The starting design is a nanobody set against a DUF4313 domain-containing protein from Mammaliicoccus sciuri.

Target sequence: MKVNYNNKTLKIDVELYLTGTTGIIAYDEDGEVYGQLTTNTVVPMLEEWITVDTNNYPSVDKALIEAGIIEQEPITYVHSGFCSYPMYSLTDEVCSIALESSE

Starting nanobody: QVQLQESGGGLVQAGGSLRLSCAASGRTDSIYVMGWFRQAPGKEREFVAAISLSGGYSYDADSVKGRFAISRDNAKNTVYLQMNSLKPEDTAVYYCAAFARYKEGGRYTRSHYWGQGTQVTVSS

This is the structural model for those sequences.
Amino acid sequence: MKVNYNNKTLKIDVELYLTGTTGIIAYDEDGEVYGQLTTNTVVPMLEEWITVDTNNYPSVDKALIEAGIIEQEPITYVHSGFCSYPMYSLTDEVCSIALESSE
Amino acid sequence: QVQLQESGGGLVQAGGSLRLSCAASGRTDSIYVMGWFRQAPGKEREFVAAISLSGGYSYDADSVKGRFAISRDNAKNTVYLQMNSLKPEDTAVYYCAAFARYKEGGRYTRSHYWGQGTQVTVSS
């Protein structure tokens, strides 16, 4: 999956963590790790719900929406320290991939 | 479709307790998660707690951890939010939510359902 962010084309990998949460790892065009676009704020039973790290990656949620990775409206905001992180549902297509990987 | 009916809200003094209930009706066999959200005036909606109907897990937001507990009664398609040690900061409209999955044409489709909300007011 590909996402355009900060004038870069990133390759996105959606991973299920051992905690039962889902993470999004981004790679640059050279295959180097760009970063983790999700926070470690955990809702263990809800594999489709991800918390986007808009603090370290401003507006990256908008890029993920445009790429069809997350739904357009945040479910809620998760507060950690002084930061507020939007929580989104994965799209049906991406969520099906993550759910199949958890089997 | 799914209909959600909240009950149990009201006025309570700080340090008090309330128990919210949410009964689901309609196509309830498609629901995989139920939960509670709250919204105070002028604030964004905030996640409170959720419970998996298929996996047996629950999760509480940090702001309510140790004070609130979500539980379920599978026989009645009902979830409860036990709210203890209430603070004025807990004052909000509490919404029940249900998250359903449907298989259509070989793909999963998701729907989110919300109740009308029940007011909880915690006085000092």

Numbering runs sequentially along each chain, not by an antibody scheme. All structures and outcomes here are computed, and none has been tested experimentally.

The nanobody sits over a target loop running from Val42 to Glu48. CDR1 meets the loop's Leu46 and Glu48, and CDR2 covers its Val42 and Met45. Framework Phe37 and Phe47 rest on target strands, while CDR3 reaches target Trp49 and the helix bearing Asp92 and Cys95.

The first variant combines F99R and R107K in CDR3. Phe99 lies against target Trp49, and Arg107 grazes target Glu93. The pair is predicted to hurt binding. No reliable pose emerges, possibly because a charged side chain is a poor substitute for an aromatic ring beside tryptophan.

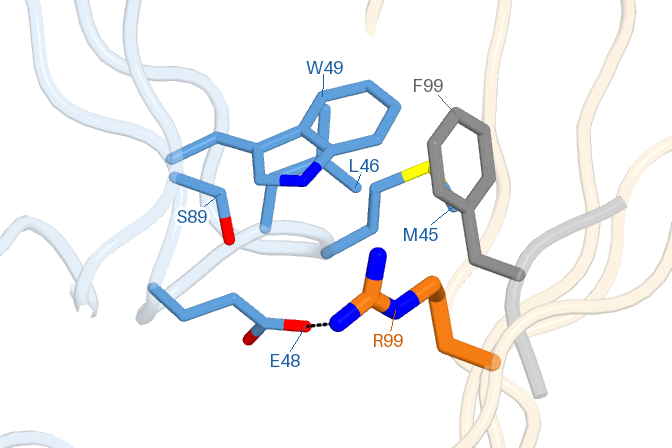
F99R near target Leu46, Glu48 and Trp49, with the old side chain gray, the new one orange and target residues blue. In every panel, a dashed line is a polar contact in that particular model; some don't hold up in repeat predictions, and the text doesn't count them.

V33L and Y57W enlarge Val33, which touches target Leu46, and Tyr57, which touches target Met45. Predicted binding deteriorates. The placement becomes uncertain, and extra bulk may crowd the loop.

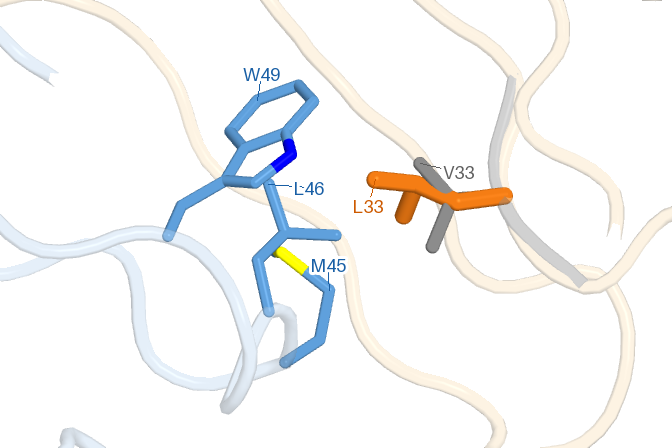
V33L with target Met45, Leu46 and Trp49, the variant overlaid on the earlier pose.

Next come A50S, Y57E, Y59E and F99R. Ala50 skims target Met45 and Leu46, the tyrosines cover target Met45 and Val42, and Phe99 meets target Trp49. This variant should bind less tightly than the current lead. It finds no dependable pose, plausibly because it puts charges on hydrophobic surface.

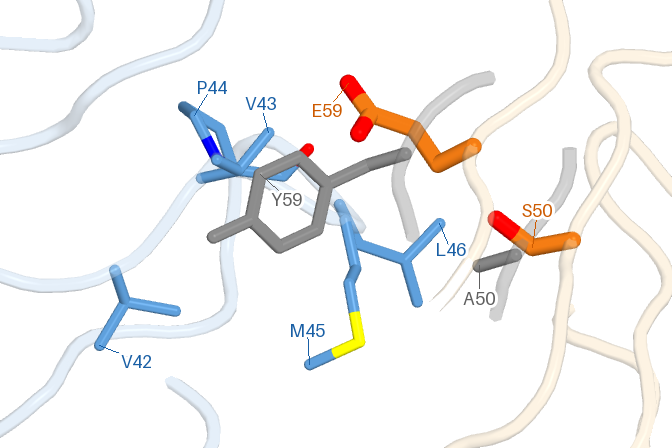
Y59E and A50S beside target residues Val42 through Leu46.

Y32N, A50K and S52F replace Tyr32, hydrogen-bonded to target Glu48, and Ala50 and Ser52, both just reaching target Met45. The model gives impaired binding. The complex is poorly defined, and the larger side chains at 50 and 52 may not fit.

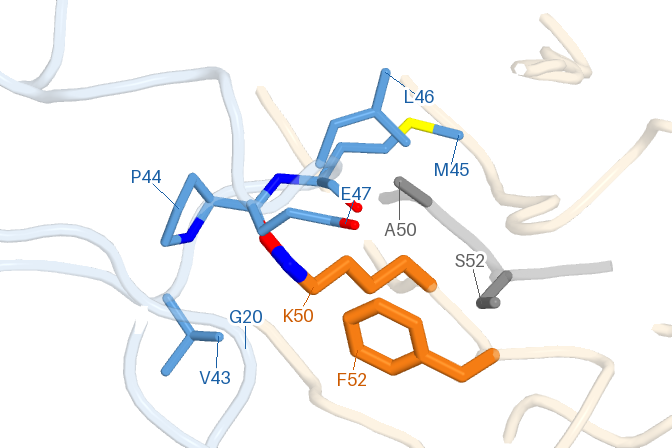
A50K and S52F near target Pro44, Met45 and Leu46.

Y32R and R107K alter Tyr32, on target Glu48, and Arg107, at the edge of target Glu93. Together they are predicted to help binding, and this becomes the current lead. Arg32 forms a salt bridge with target Glu47, while Lys107 makes no lasting contact. Tyr57 now meets target Val43, and Asp62 meets target His79. A positive charge beside the acidic loop is the likely benefit, though neither replacement is isolated.

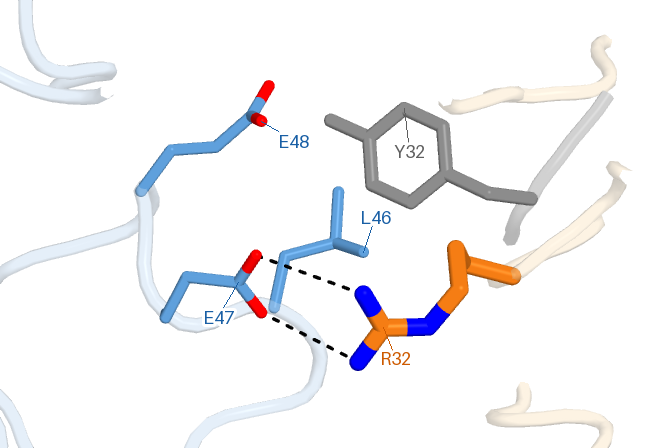
Y32R with target Leu46, Glu47 and Glu48.

Y57V and S58W change Tyr57, now on target Val43, and Ser58, which brushes target Met45. Predicted binding deteriorates sharply. With no trustworthy pose, the cause is unclear.

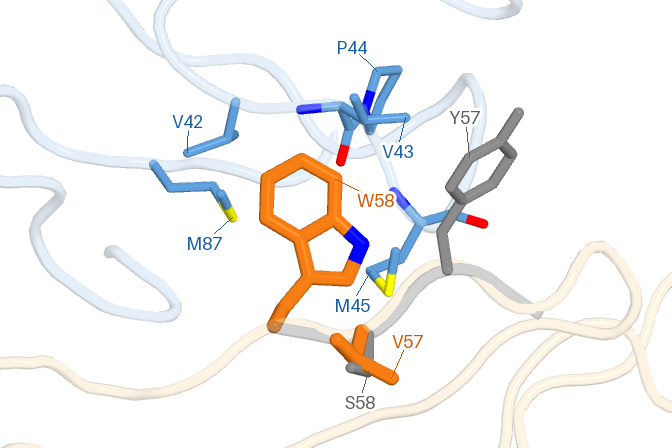
S58W and Y57V near target Val43, Pro44 and Met45, the variant overlaid on the earlier pose.

R32Y, S52N, Y57S and S58T replace Arg32, paired with target Glu47, Tyr57 on target Val43, and the serines bordering target Met45. The variant should bind more weakly than the current lead. Its position is unresolved, and losing the Arg32 charge pair may contribute.

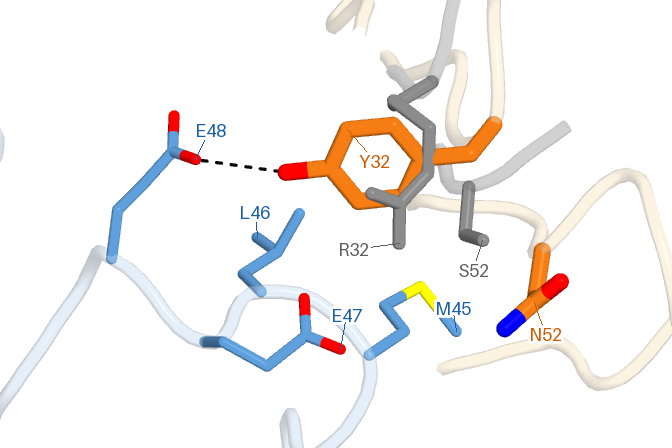
R32Y and S52N along target residues Met45 through Glu48.

F99Y, R101S and Y108F all fall in CDR3. Phe99 contacts target Leu46 and Trp49, Arg101 pairs with target Glu47, and both Arg101 and Tyr108 lean on target Leu99. The model gives strongly impaired binding and no settled pose. The aromatic swaps are conservative, so removing Arg101 is the main suspect.

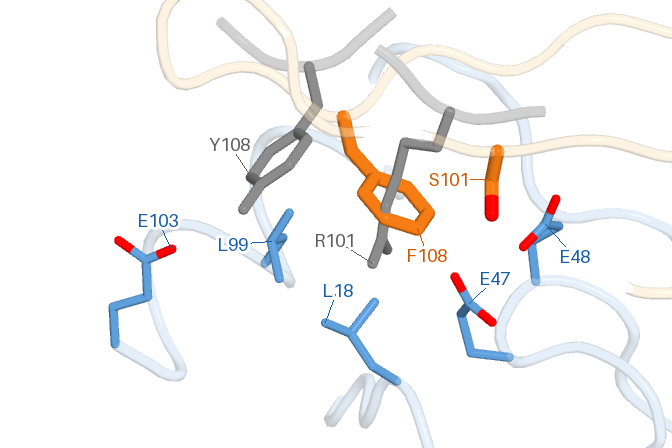
Y108F and R101S near target Glu47, Glu48 and Leu99.

R32S, Y108P and R110L remove Arg32 from target Glu47, Tyr108 from target Leu99, and Arg110 from its salt bridges to target Glu48 and Asp92. They are predicted to hurt binding badly. The model cannot place the variant with confidence. It has less charge facing an acidic site, and proline may distort CDR3.

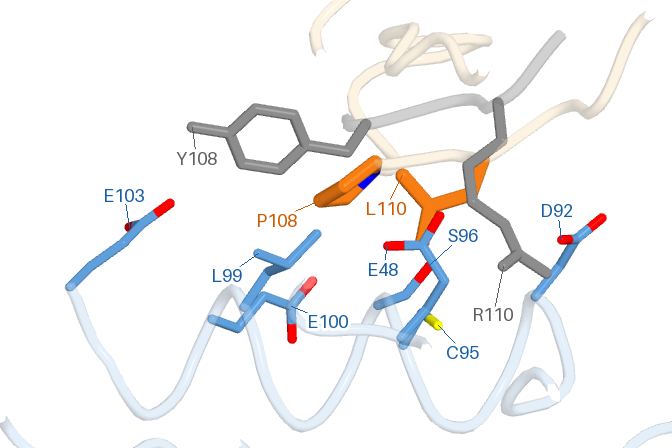
R110L and Y108P near target Glu48, Asp92, Cys95 and Leu99.

R32K and Y57K put lysine in place of Arg32, on target Glu47, and Tyr57, on target Val43. Predicted binding deteriorates, and the pose is again uncertain. Lysine may not reproduce arginine's broad hydrogen-bonding head, or may be unwelcome beside valine.

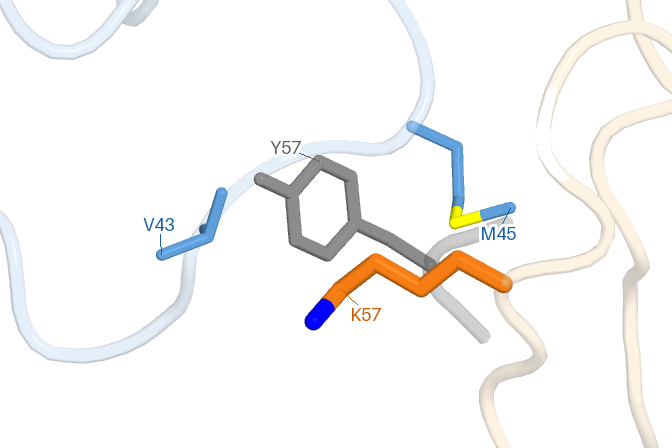
Y57K with target Val43 and Met45.

S52N, S58W and Y59L rework CDR2, where both serines skim target Met45 and Tyr59 rests on target Val42 and Val78. This variant should bind far more tightly than the current lead, and it takes over. Asn52 hydrogen-bonds to the backbone of target Met45, Leu59 settles on target Met87, and Tyr57 adds target Pro44. Trp58 stays peripheral. The backbone bond and a snug aliphatic contact probably help, although S52N and S58W each appeared earlier in unfavorable combinations.

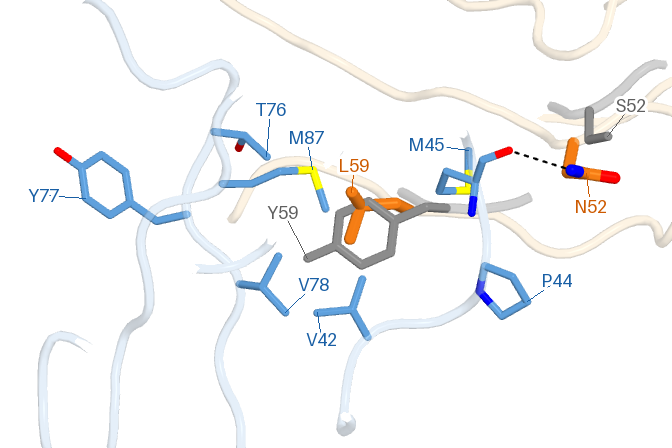
Y59L and S52N near target Val42, Met45, Val78 and Met87.

In I51T, L59A, R101L and Y108H, the outgoing Ile51 grazes target Met45, Leu59 touches target Met87, Arg101 pairs with target Glu47, and Tyr108 covers target Leu99 and Glu103. The model gives greatly impaired binding. The nanobody adopts a different pose, with Ala59 on target Val78, Leu101 on target Thr19 and Gly20, and His108 on target Leu18. Several anchors were probably lost at once.

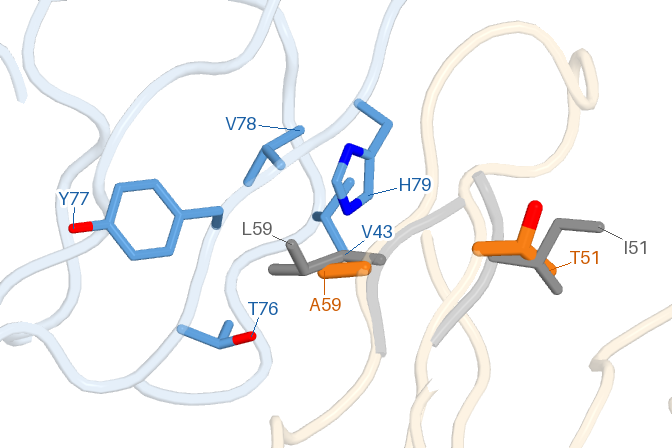
L59A and I51T near target Val43, Thr76 and Val78, the previous binder overlaid on the new pose.

Y57N and R110L replace Tyr57, on target Val43 and Pro44, and Arg110, salt-bridged to target Glu48 and Asp92. They are predicted to help binding and are carried forward. Asn57 keeps the Val43 contact and hydrogen-bonds to the target backbone at Pro44. Leu110 lies against target Glu48, Asp92 and Cys95, and its backbone bonds to Asp92. Arg101 picks up target Glu48, and Tyr108 gains a backbone hydrogen bond to target Ser96. Position 110 thus seems able to do without charge here, unlike the earlier R110L variant, which also lost Arg32 and Tyr108.

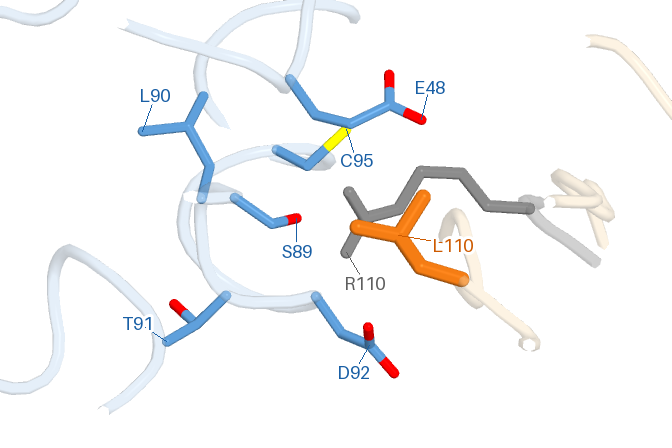
R110L with target Glu48, Asp92 and Cys95.

V33A, N52H, R101M and G106V follow. Val33 touches target Met45 and Leu46, Asn52 bonds to the Met45 backbone, Arg101 pairs with target Glu47 and Glu48, and Gly106 has no stable partner. Predicted binding deteriorates severely. His52 rests on Met45 without the hydrogen bond, and Met101 hardly reaches Glu47. New contact between Val106 and target Glu103 apparently cannot offset these polar losses.

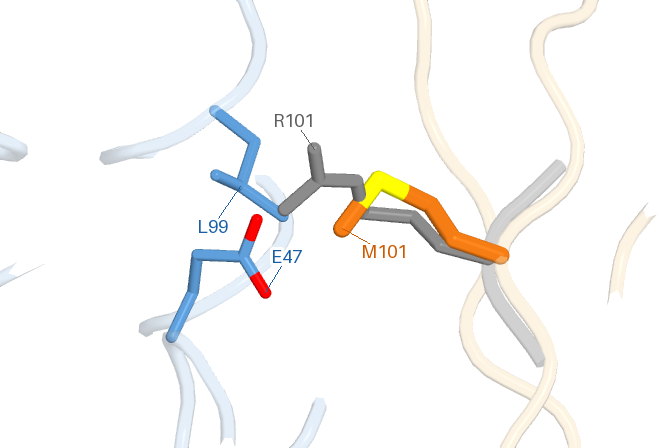
R101M with target Glu47 and Leu99, the previous binder overlaid on the new pose.

V33I and L110S change Val33, on target Met45 and Leu46, and Leu110, on target Glu48, Asp92 and Cys95. The variant should bind much more weakly than the current lead. Ile33 extends to target Trp49. Ser110 hydrogen-bonds to Asp92 but gives up leucine's packing, and Arg101 loses target Glu47. An underfilled site at 110, crowding at 33, or both could be responsible.

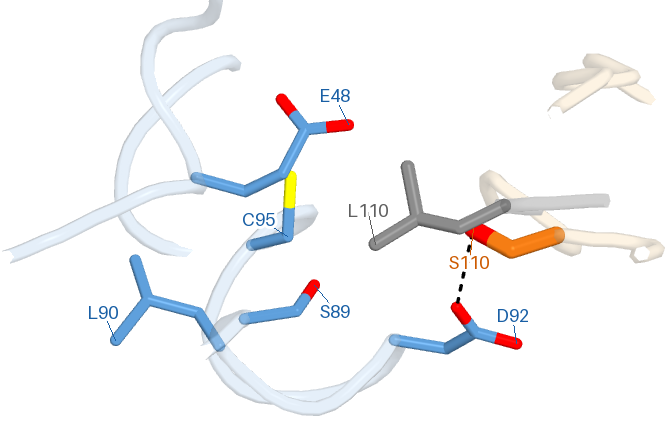
L110S with target Glu48, Asp92 and Cys95.

R101T, Y108R and L110M replace Arg101 at the target's glutamate pair, Tyr108 on target Ser96 and Leu99, and Leu110 by target Asp92 and Cys95. The model gives heavily impaired binding. Arg108 forms salt bridges with target Glu47, Glu48 and Glu103, but Thr101 only brushes Glu48 and Met110 packs on Glu48 alone. Relocating the charge seems not to compensate for losing hold of the helix.

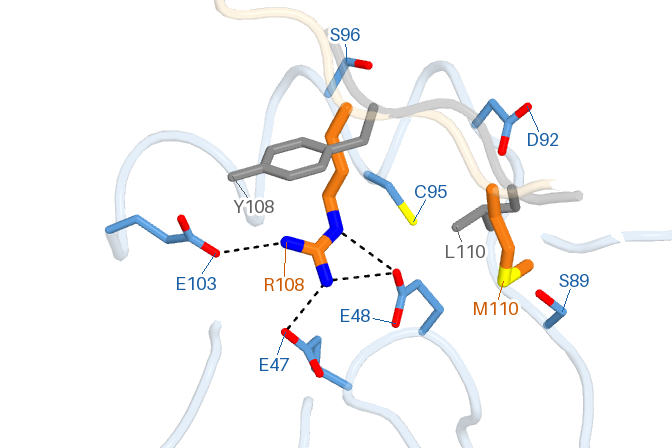
Y108R and L110M near target Glu47, Glu48, Cys95 and Glu103.

With V33A, G55S, W58Y and H112R, Val33 leaves target Met45 and Leu46 less covered by side chain; Trp58 only skims Met45, and Gly55 and His112 have no consistent contact. The set is predicted to help binding and becomes the current lead. Ala33 still touches Leu46, and Ala50 regains target Trp49. Ser55 stays free, Tyr58 remains marginal, and Arg112 grazes target Ile75. These small shifts do not clearly explain the gain.

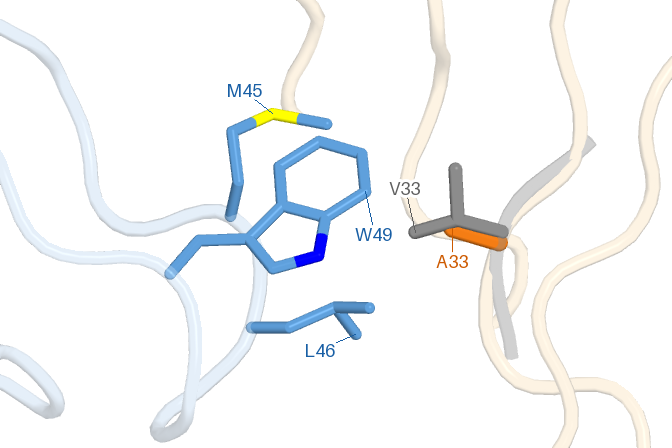
V33A with target Met45, Leu46 and Trp49.

N57L, Y58R, L110F and R112L replace Asn57, bonded to the target Pro44 backbone, Leu110, on target Glu48 and Cys95, and the marginal Tyr58 and Arg112. Predicted binding deteriorates. Leu57 keeps target Val43 but cannot make the side-chain hydrogen bond. Phe110 spreads to target Leu99, while Arg101 loses target Glu48 and Tyr108 loses its bond to target Ser96. The larger ring may displace its neighbors.

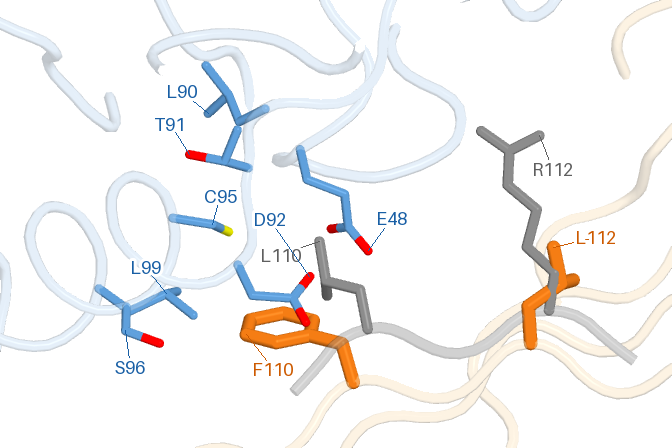
L110F and R112L near target Glu48, Asp92, Cys95 and Leu99.

The best design overall is the lead that added V33A, G55S, W58Y and H112R. It also carries Y32R, S52N, Y57N, Y59L, R107K and R110L. It is predicted to bind far better than the start, with a confidently modelled interface.

Final sequence: QVQLQESGGGLVQAGGSLRLSCAASGRTDSIRAMGWFRQAPGKEREFVAAINLSSGNYLDADSVKGRFAISRDNAKNTVYLQMNSLKPEDTAVYYCAAFARYKEGGKYTLSRYWGQGTQVTVSS

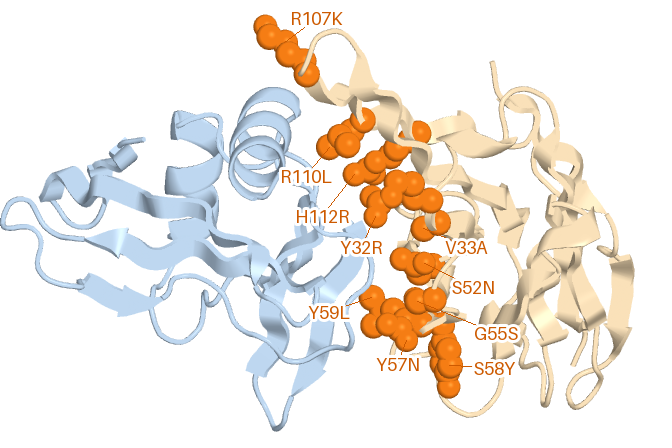
The final complex, with the target pale blue, the binder pale orange and side chains that differ from the start as orange spheres.

Against this target, the predictions favor arginines at binder positions 32 and 101, facing target Glu47 and Glu48, with binder Lys103 pairing with target Glu103. They favor asparagines at 52 and 57 to hydrogen-bond to the target backbone at Met45 and Pro44. Hydrophobic contact comes from binder Leu59 on target Val42, Met45 and Met87, Phe47 on target Ile75 and Thr76, and Phe99 on target Trp49, with small alanines at 33 and 50. Along the target helix, the preference is for binder Tyr108 on Ser96 and Leu99, and a medium-sized leucine at 110 beside Cys95.

The predictions disfavor removing either of those arginines, adding bulk at 33 or 50, placing charge at 57, 59 or 99, and shrinking Leu59 or Leu110. Because every variant combined replacements, these preferences are inferences from combinations rather than effects of single residues.